The target was a bacterial glutaredoxin.

Target sequence: MQPVTLYATATCPYCHRAEQLLAQKGVADVTLIRVDLDADARQRMVTVTGRRTVPQIFVGDTHVGGYDDLAALERAGKLDLLLAGA

Starting nanobody (both chains numbered sequentially): QVQLVESGGGLVQAEGSLRLSCLVSGDVKYYISLGWYRQAPGKQREFVARIDFNDKTYYADSVRGRFTISKDNSKKTLYLQMGSLQPEDTAVYYCRLKIRNYYWGQGTQVTVSS

Predicted complex (target, then binder):
């Protein structure tokens, strides 16, 4: 299973929804990066995604996007393949 | 301007070893990962190994246990130590940096003779 990274803040409802969807898909080990606690992490998020908003989700090297993008992959039946490394 | 330059390829006998190097030049402060990919004649480029910004490493099943990826941040250099080489490992090996976009080196030829 590919590693999952989630850029988030403490009070971000869509970040919680992303965590819930990932847990539902059986992802037990999500690397949570708190951009509200680490300005360097926020700058990294902007640099590697071009986005200033949370959440931002990576599966391995793949930038999935935010919660809406993650949910769209799940609705399309493509999230399991991405998590598996396909 | 970001540039990647591979070196260390060459001809080696089966069961031999090589160490590939990739010098990363330019102002690169933030990134997702550095990795090695390879392309044999007539085949698609395939993943070999990757190290992310958290120093976690990932390997293709075909090289796990034989190859080791590492980096030296002070030298801005990514390495691939290749052991127990087989003819099937013959390919052009490419270094890749991922930020938003992919940056690729020009490649270095590895040829493993039987």
């Amino acid at each position: 299973m590919q590693p999952v990274t989630l850029y988030a803040t403490a009070t971000c409802p869509y970040c919680h929804r992303a965590e819930q969807l990932l847990a539902q898909k059986g992802v037990a080990d999500v690397t949570l990066i708190r951009v509200d606690l680490d300005a360097d992490a926020r700058q990294r998020m902007v640099t590697v995604t071009g986005r200033r908003t949370v959440p931002q989700i990576f599966v391995g090297d793949t930038h999935v996007g935010g919660y809406d993008d993650l949910a769209a992959l799940e609705r399309a039946g493509k999230l399991d393949l991405l998590l598996a490394g396909a | 301007q970001v540039q990647l330059v591979e070196s260390g390829g060459g001809l080696v006998q089966a069961e031999g070893s090589l160490r590939l190097s990739c010098l990363v030049s330019g102002d690169v402060k933030y990134y997702i990962s550095l990795g090695w990919y390879r392309q044999a004649p007539g085949k698609q480029r395939e993943f070999v190994a990757r190290i992310d910004f958290n120093d976690k490493t990932y390997y293709a099943d075909s090289v796990r246990g034989r190859f080791t990826i590492s980096k030296d941040n002070s030298k801005k250099t990514l390495y691939l130590q290749m052991g127990s080489l087989q003819p099937e490992d013959t390919a052009v090996y490419y270094c890749r940096l991922k930020i938003r976009n992919y940056y690729w080196g020009q490649g270095t030829q590895v040829t493993v003779s039987s």

All structures and binding outcomes reported here were computed, and none was measured.

## Variant 1: p.Ile32Val

In the starting design, the first baseline, Ile32 of CDR1 packed against target Val48, Phe58 and Asp61. With p.Ile32Val, predicted binding became much better, and this variant became the baseline. Valine kept the same partners, so the contacts did not explain the gain, although a smaller branched side chain may have fitted this partly hydrophobic patch more easily.

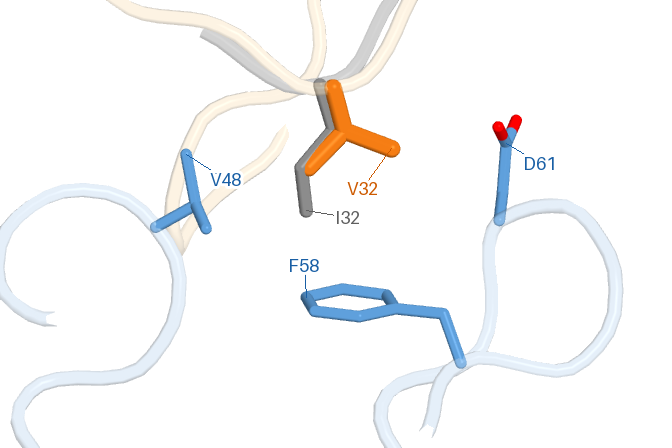
Close-up of p.Ile32Val with target Val48, Phe58 and Asp61, showing the old side chain in gray, the new one in orange and target residues in blue. Throughout, dashed lines are the polar contacts of just the one model drawn; the discussion ignores those that don't recur across predictions.

## Variant 2: p.Asn54Asp

Asn54 of CDR2 only grazed target Thr31. Modeling suggested that, upon p.Asn54Asp, the binder lost much of its affinity, so the baseline stood. No reliable pose emerged to explain this, but the surrounding loop may have accommodated the new charge poorly.

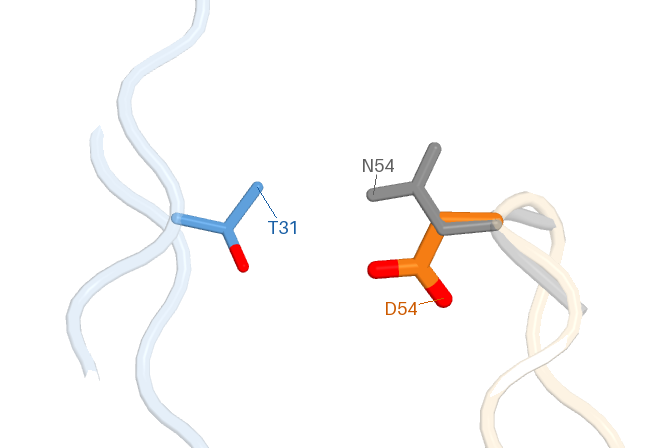
The p.Asn54Asp mutation laid onto the baseline pose, beside target Thr31.

## Variant 3: p.Tyr31Lys

Binder Tyr31 lay in marginal contact with target Arg44 and Val48. Compared with the baseline, p.Tyr31Lys produced far looser predicted binding and was dropped. The binder could not be placed with confidence. Lysine may have been repelled by Arg44, or the aromatic ring may have supported CDR1.

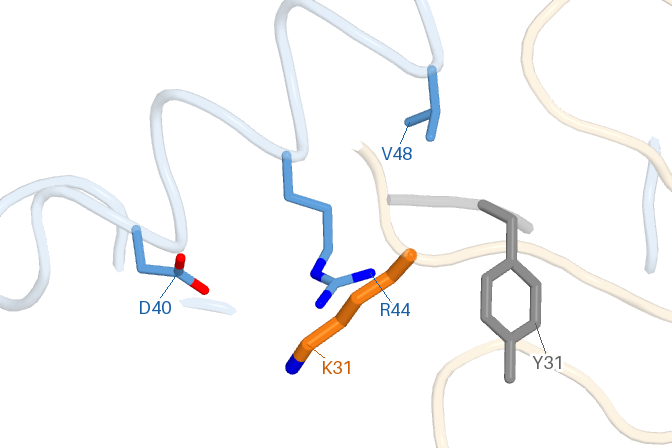
The p.Tyr31Lys mutation laid onto the baseline pose, with target Asp40, Arg44 and Val48.

## Variant 4: p.Asn54Asp, p.Asp55Gly and p.Lys56Asn

Of these CDR2 residues, Asn54 brushed target Thr31, while Asp55 and Lys56 made no lasting target contact. With the three mutations together, predicted binding improved, and the variant became the baseline.

Asp54 formed a salt bridge with target Arg44 and packed on Thr31, Asn56 hydrogen-bonded to Thr31 and lay against Pro3, and Gly55 stayed unengaged. Binder Tyr58 gained contact with target Gln2, while Val32 lost target Asp61 and Phe53 lost target Ile33. Since p.Asn54Asp alone had been unfavorable, its effect apparently depended on its neighbors. Glycine may have freed the turn or removed an adjacent negative charge, but no single mutation could be credited.

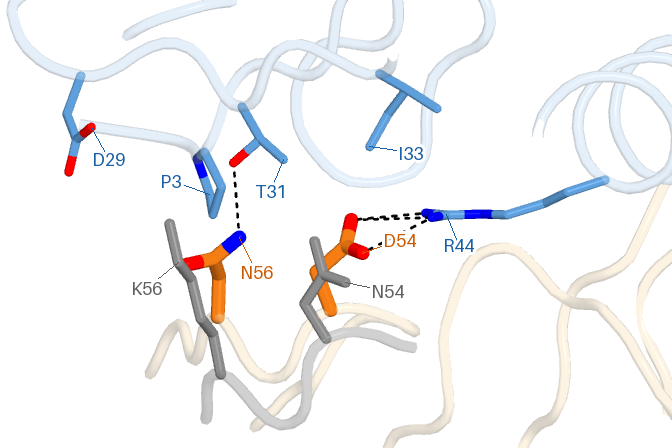
Close-up of p.Asn54Asp and p.Lys56Asn with target Pro3, Asp29, Thr31, Ile33 and Arg44.

## Variant 5: p.Tyr30Trp, p.Tyr31Phe and p.Phe53Ile

Binder Tyr30 hydrogen-bonded to target Asp40, including its backbone, and packed along Asp40, Gln43, Arg44 and Thr47. Tyr31 grazed target Arg44 and Val48, and Phe53 rested on Arg44. In the model, these mutations cost the binder much of its affinity, and they were not kept.

Trp30 retained the packing but exchanged the Asp40 hydrogen bonds for one to Gln43. Phe31 only skimmed Val48, Ile53 scarcely reached Arg44, and binder Arg50 lost its salt bridge to target Asp61. Any of these losses could have contributed.

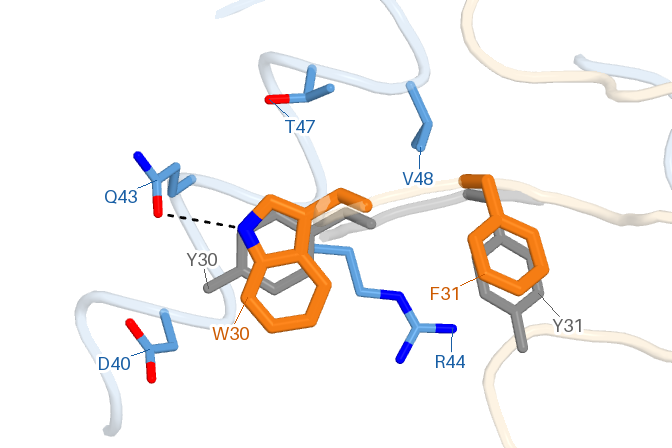
Close-up of p.Tyr30Trp and p.Tyr31Phe with target Asp40, Gln43, Arg44, Thr47 and Val48.

## Variant 6: p.Tyr30Trp, p.Ser33His and p.Tyr58Gln

Binder Tyr30 engaged the target helix around Asp40, and Ser33 hydrogen-bonded to target Asp61. Tyr58 packed on target Gln2 and Pro3 and hydrogen-bonded to the Ala84 backbone. Relative to the baseline, the combination gave far looser predicted binding and was discarded. No dependable pose was found, perhaps because several hydrogen-bonding positions were disturbed at once.

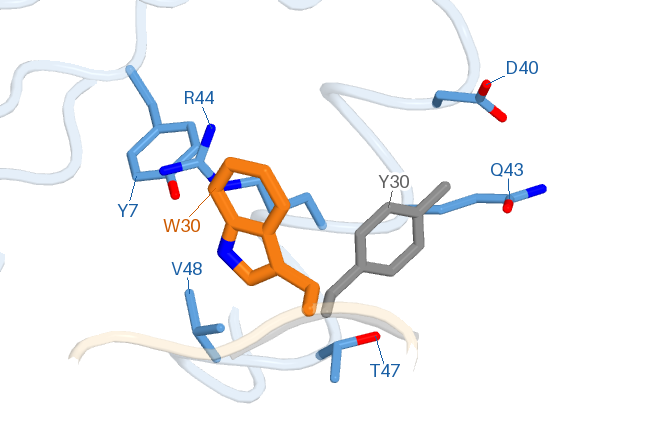
The p.Tyr30Trp mutation laid onto the baseline pose, with target residues including Asp40, Gln43, Arg44 and Thr47.

## Variant 7: p.Asp52Pro

Binder Asp52 made slight contact with target Pro3 and Thr5. With p.Asp52Pro, predicted binding got worse, and the baseline remained. Proline made no persistent target contact. Binder Arg50 lost its hydrogen bond to target Gln2 and its packing on Asp61, and Tyr58 also left Gln2, suggesting that the constrained backbone had altered CDR2.

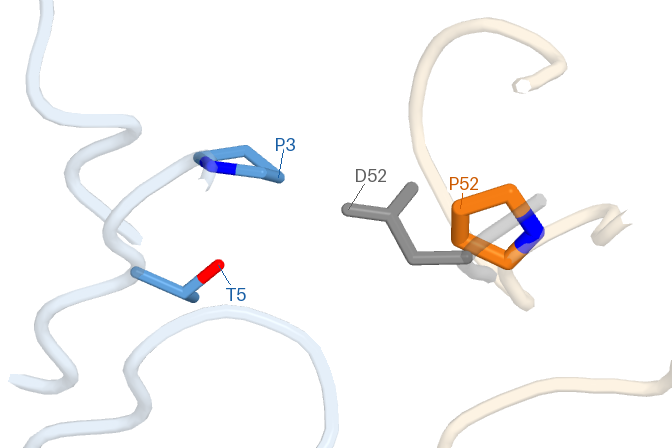
Close-up of p.Asp52Pro with target Pro3 and Thr5.

## Variant 8: p.Thr57Pro

Binder Thr57 only brushed target Pro3. Modeling suggested that, upon p.Thr57Pro, the binder roughly retained its affinity, and the baseline was left unchanged. Pro57 made no stable target contact, while binder Val32 gained and Lys98 lost packing on target Asp61. Position 57 was probably peripheral enough to tolerate proline.

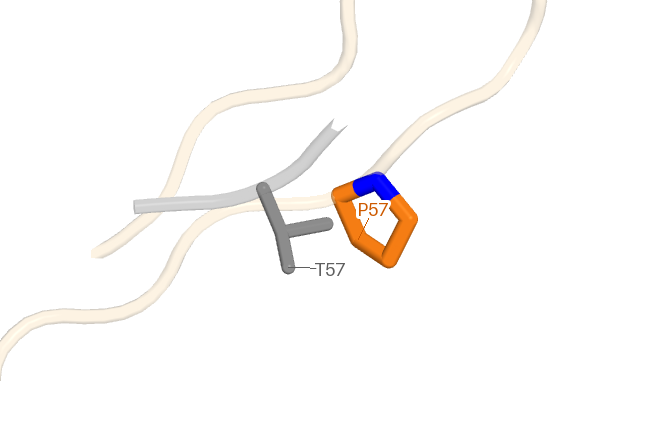
Close-up of p.Thr57Pro, with no target residue near enough to be drawn.

## Variant 9: p.Ile99Pro

Ile99 of CDR3 packed against target Thr47. Against the baseline, p.Ile99Pro produced much weaker predicted binding and was set aside. The model offered no trustworthy pose. Proline may have both removed the isoleucine's fit and distorted the short loop.

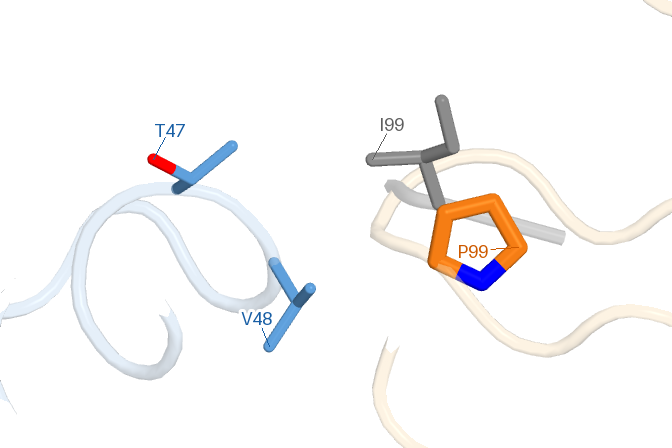
The p.Ile99Pro mutation with target Thr47 and Val48.

## Variant 10: p.Phe53Asn

Binder Phe53 lay against target Arg44. With p.Phe53Asn, predicted binding became far worse, so phenylalanine was kept. Asn53 still packed on Arg44, but binder Arg50 and Tyr58 lost their contacts with target Gln2. A small amide probably could not replace the broad aromatic face, which can pair with arginine through cation–π attraction.

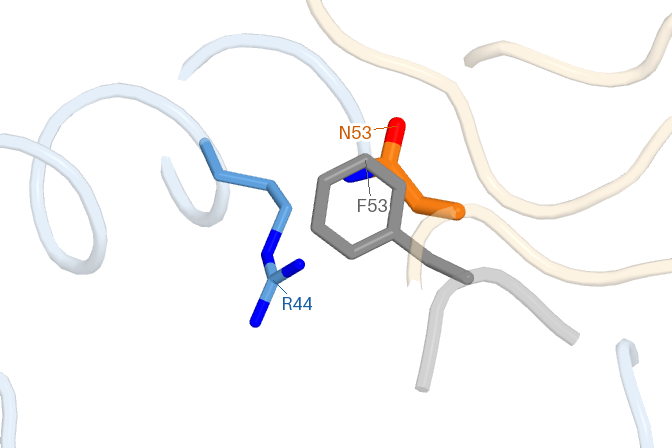
Close-up of p.Phe53Asn with target Arg44.

## Variant 11: p.Ile99Met

The isoleucine at binder position 99 rested on target Thr47. Upon p.Ile99Met, modeled affinity fell sharply, and the baseline stood. Methionine left Thr47 and only grazed target Val48, while binder Tyr30 lost its packing on target Asp40. Hydrophobicity alone seemed insufficient, and isoleucine's branched shape probably mattered.

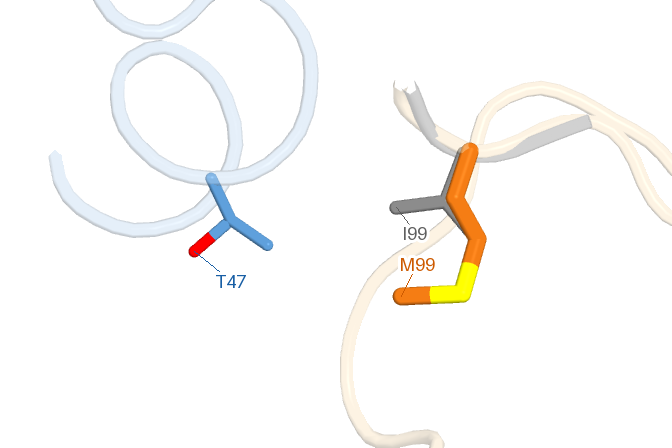
Close-up of p.Ile99Met with target Thr47.

## Variant 12: p.Phe53Ser

This mutation replaced the binder ring that rested on target Arg44. Compared with the baseline, p.Phe53Ser gave far looser predicted binding and was not retained. Serine hardly reached Arg44, and binder Lys98 lost contact with target Asp61. The missing aromatic surface was again the likely cause.

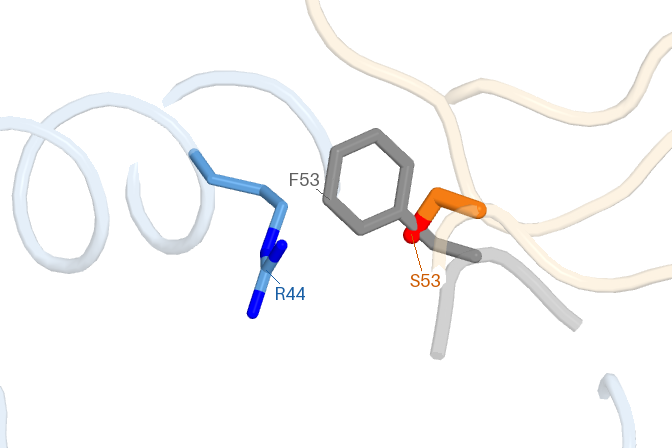
Close-up of p.Phe53Ser with target Arg44.

## Variant 13: p.Lys29Val, p.Phe53Glu and p.Arg100Ala

Binder Lys29 skimmed target Asp40 and Gln43, Phe53 packed on Arg44, and Arg100 lay along target Thr47, Val48, Thr49 and Gly50. With these mutations, predicted binding got much worse, and the baseline was kept. No confident placement emerged. Glutamate might have paired with Arg44, but losing the ring and the long arginine side chain plausibly outweighed this, although the effects could not be separated.

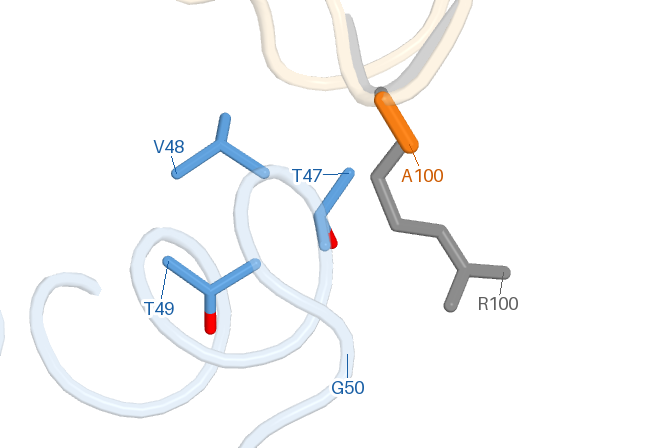
The p.Arg100Ala mutation laid onto the baseline pose, with target Thr47, Val48, Thr49 and Gly50.

## Variant 14: p.Asp54Met, p.Asn56Gly and p.Ile99Ala

Binder Asp54 formed a salt bridge with target Arg44 and touched Thr31, Asn56 engaged Thr31 and Pro3, and Ile99 packed on Thr47. Modeling suggested a large loss of affinity upon these mutations, and none was carried forward. The pose shifted, Met54 and Gly56 held no lasting target contact, and Ala99 merely brushed target Val48. Polar anchoring in CDR2 and packing in CDR3 were lost together, and either may have been responsible.

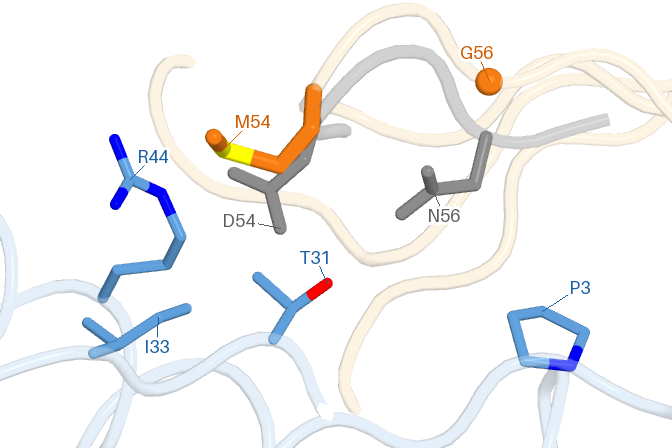
Close-up of p.Asp54Met and p.Asn56Gly with target Pro3, Thr31, Ile33 and Arg44.

## Variant 15: p.Ser33Asn

Binder Ser33 hydrogen-bonded to target Asp61. Relative to the baseline, p.Ser33Asn produced much looser predicted binding and was dropped. No reliable pose was obtained. Asparagine can also donate hydrogen bonds, so its size or geometry may have been the obstacle, as may have been true of histidine in variant 6.

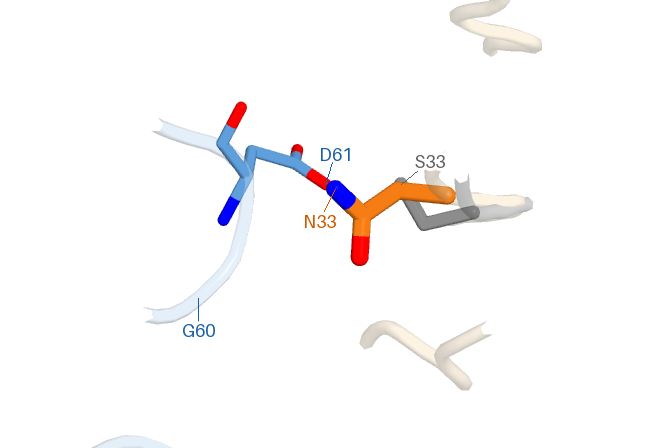
The p.Ser33Asn mutation laid onto the baseline pose, with target Gly60 and Asp61.

## Variant 16: p.Phe53Thr

Phe53 supplied the binder's aromatic packing on target Arg44. With p.Phe53Thr, predicted binding became far worse, and the baseline remained. Threonine scarcely contacted Arg44, binder Tyr58 lost target Gln2, and Ile99 lost target Thr47. As with the other replacements here, the absent ring was the probable explanation.

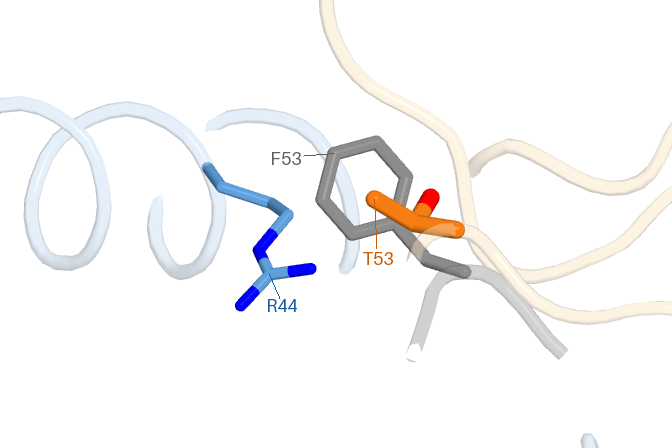
Close-up of p.Phe53Thr with target Arg44.

## The final design and the target's preferences

The best design overall was variant 4, carrying p.Ile32Val, p.Asn54Asp, p.Asp55Gly and p.Lys56Asn. It had a confidently modeled interface and was predicted to bind far better than the starting nanobody.

Final sequence: QVQLVESGGGLVQAEGSLRLSCLVSGDVKYYVSLGWYRQAPGKQREFVARIDFDGNTYYADSVRGRFTISKDNSKKTLYLQMGSLQPEDTAVYYCRLKIRNYYWGQGTQVTVSS

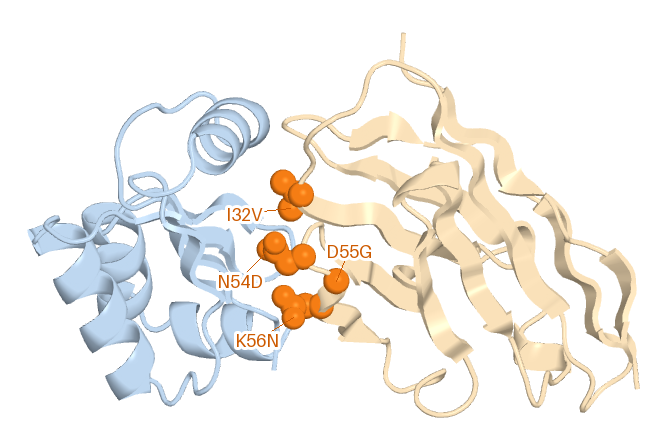
The whole final complex, with the target in pale blue, the binder in pale orange and side chains differing from the start as orange spheres.

Along the target helix from Asp40 to Thr49, the predictions favored phenylalanine at binder position 53 against Arg44 and branched isoleucine at 99 against Thr47. Tyr30 and Arg100 also covered this helix, although neither was mutated alone. Against target Val48 and Phe58, valine was preferred to isoleucine at binder position 32.

Around target Asp61, the predictions favored a small hydroxyl at binder position 33, accompanied by salt bridges from Arg50 and Arg96 and packing by Lys98, none of which was varied. In CDR2, they favored Asp54, Gly55 and Asn56 as a set reaching target Arg44 and Thr31, with binder Tyr58 resting on target Gln2 and Pro3.

The predictions argued against non-aromatic residues at binder position 53, larger side chains at 33, lysine at 31, methionine at 99, and Asp54 without its neighboring mutations. Proline was unfavorable at 52 and 99, and tolerated without benefit at 57.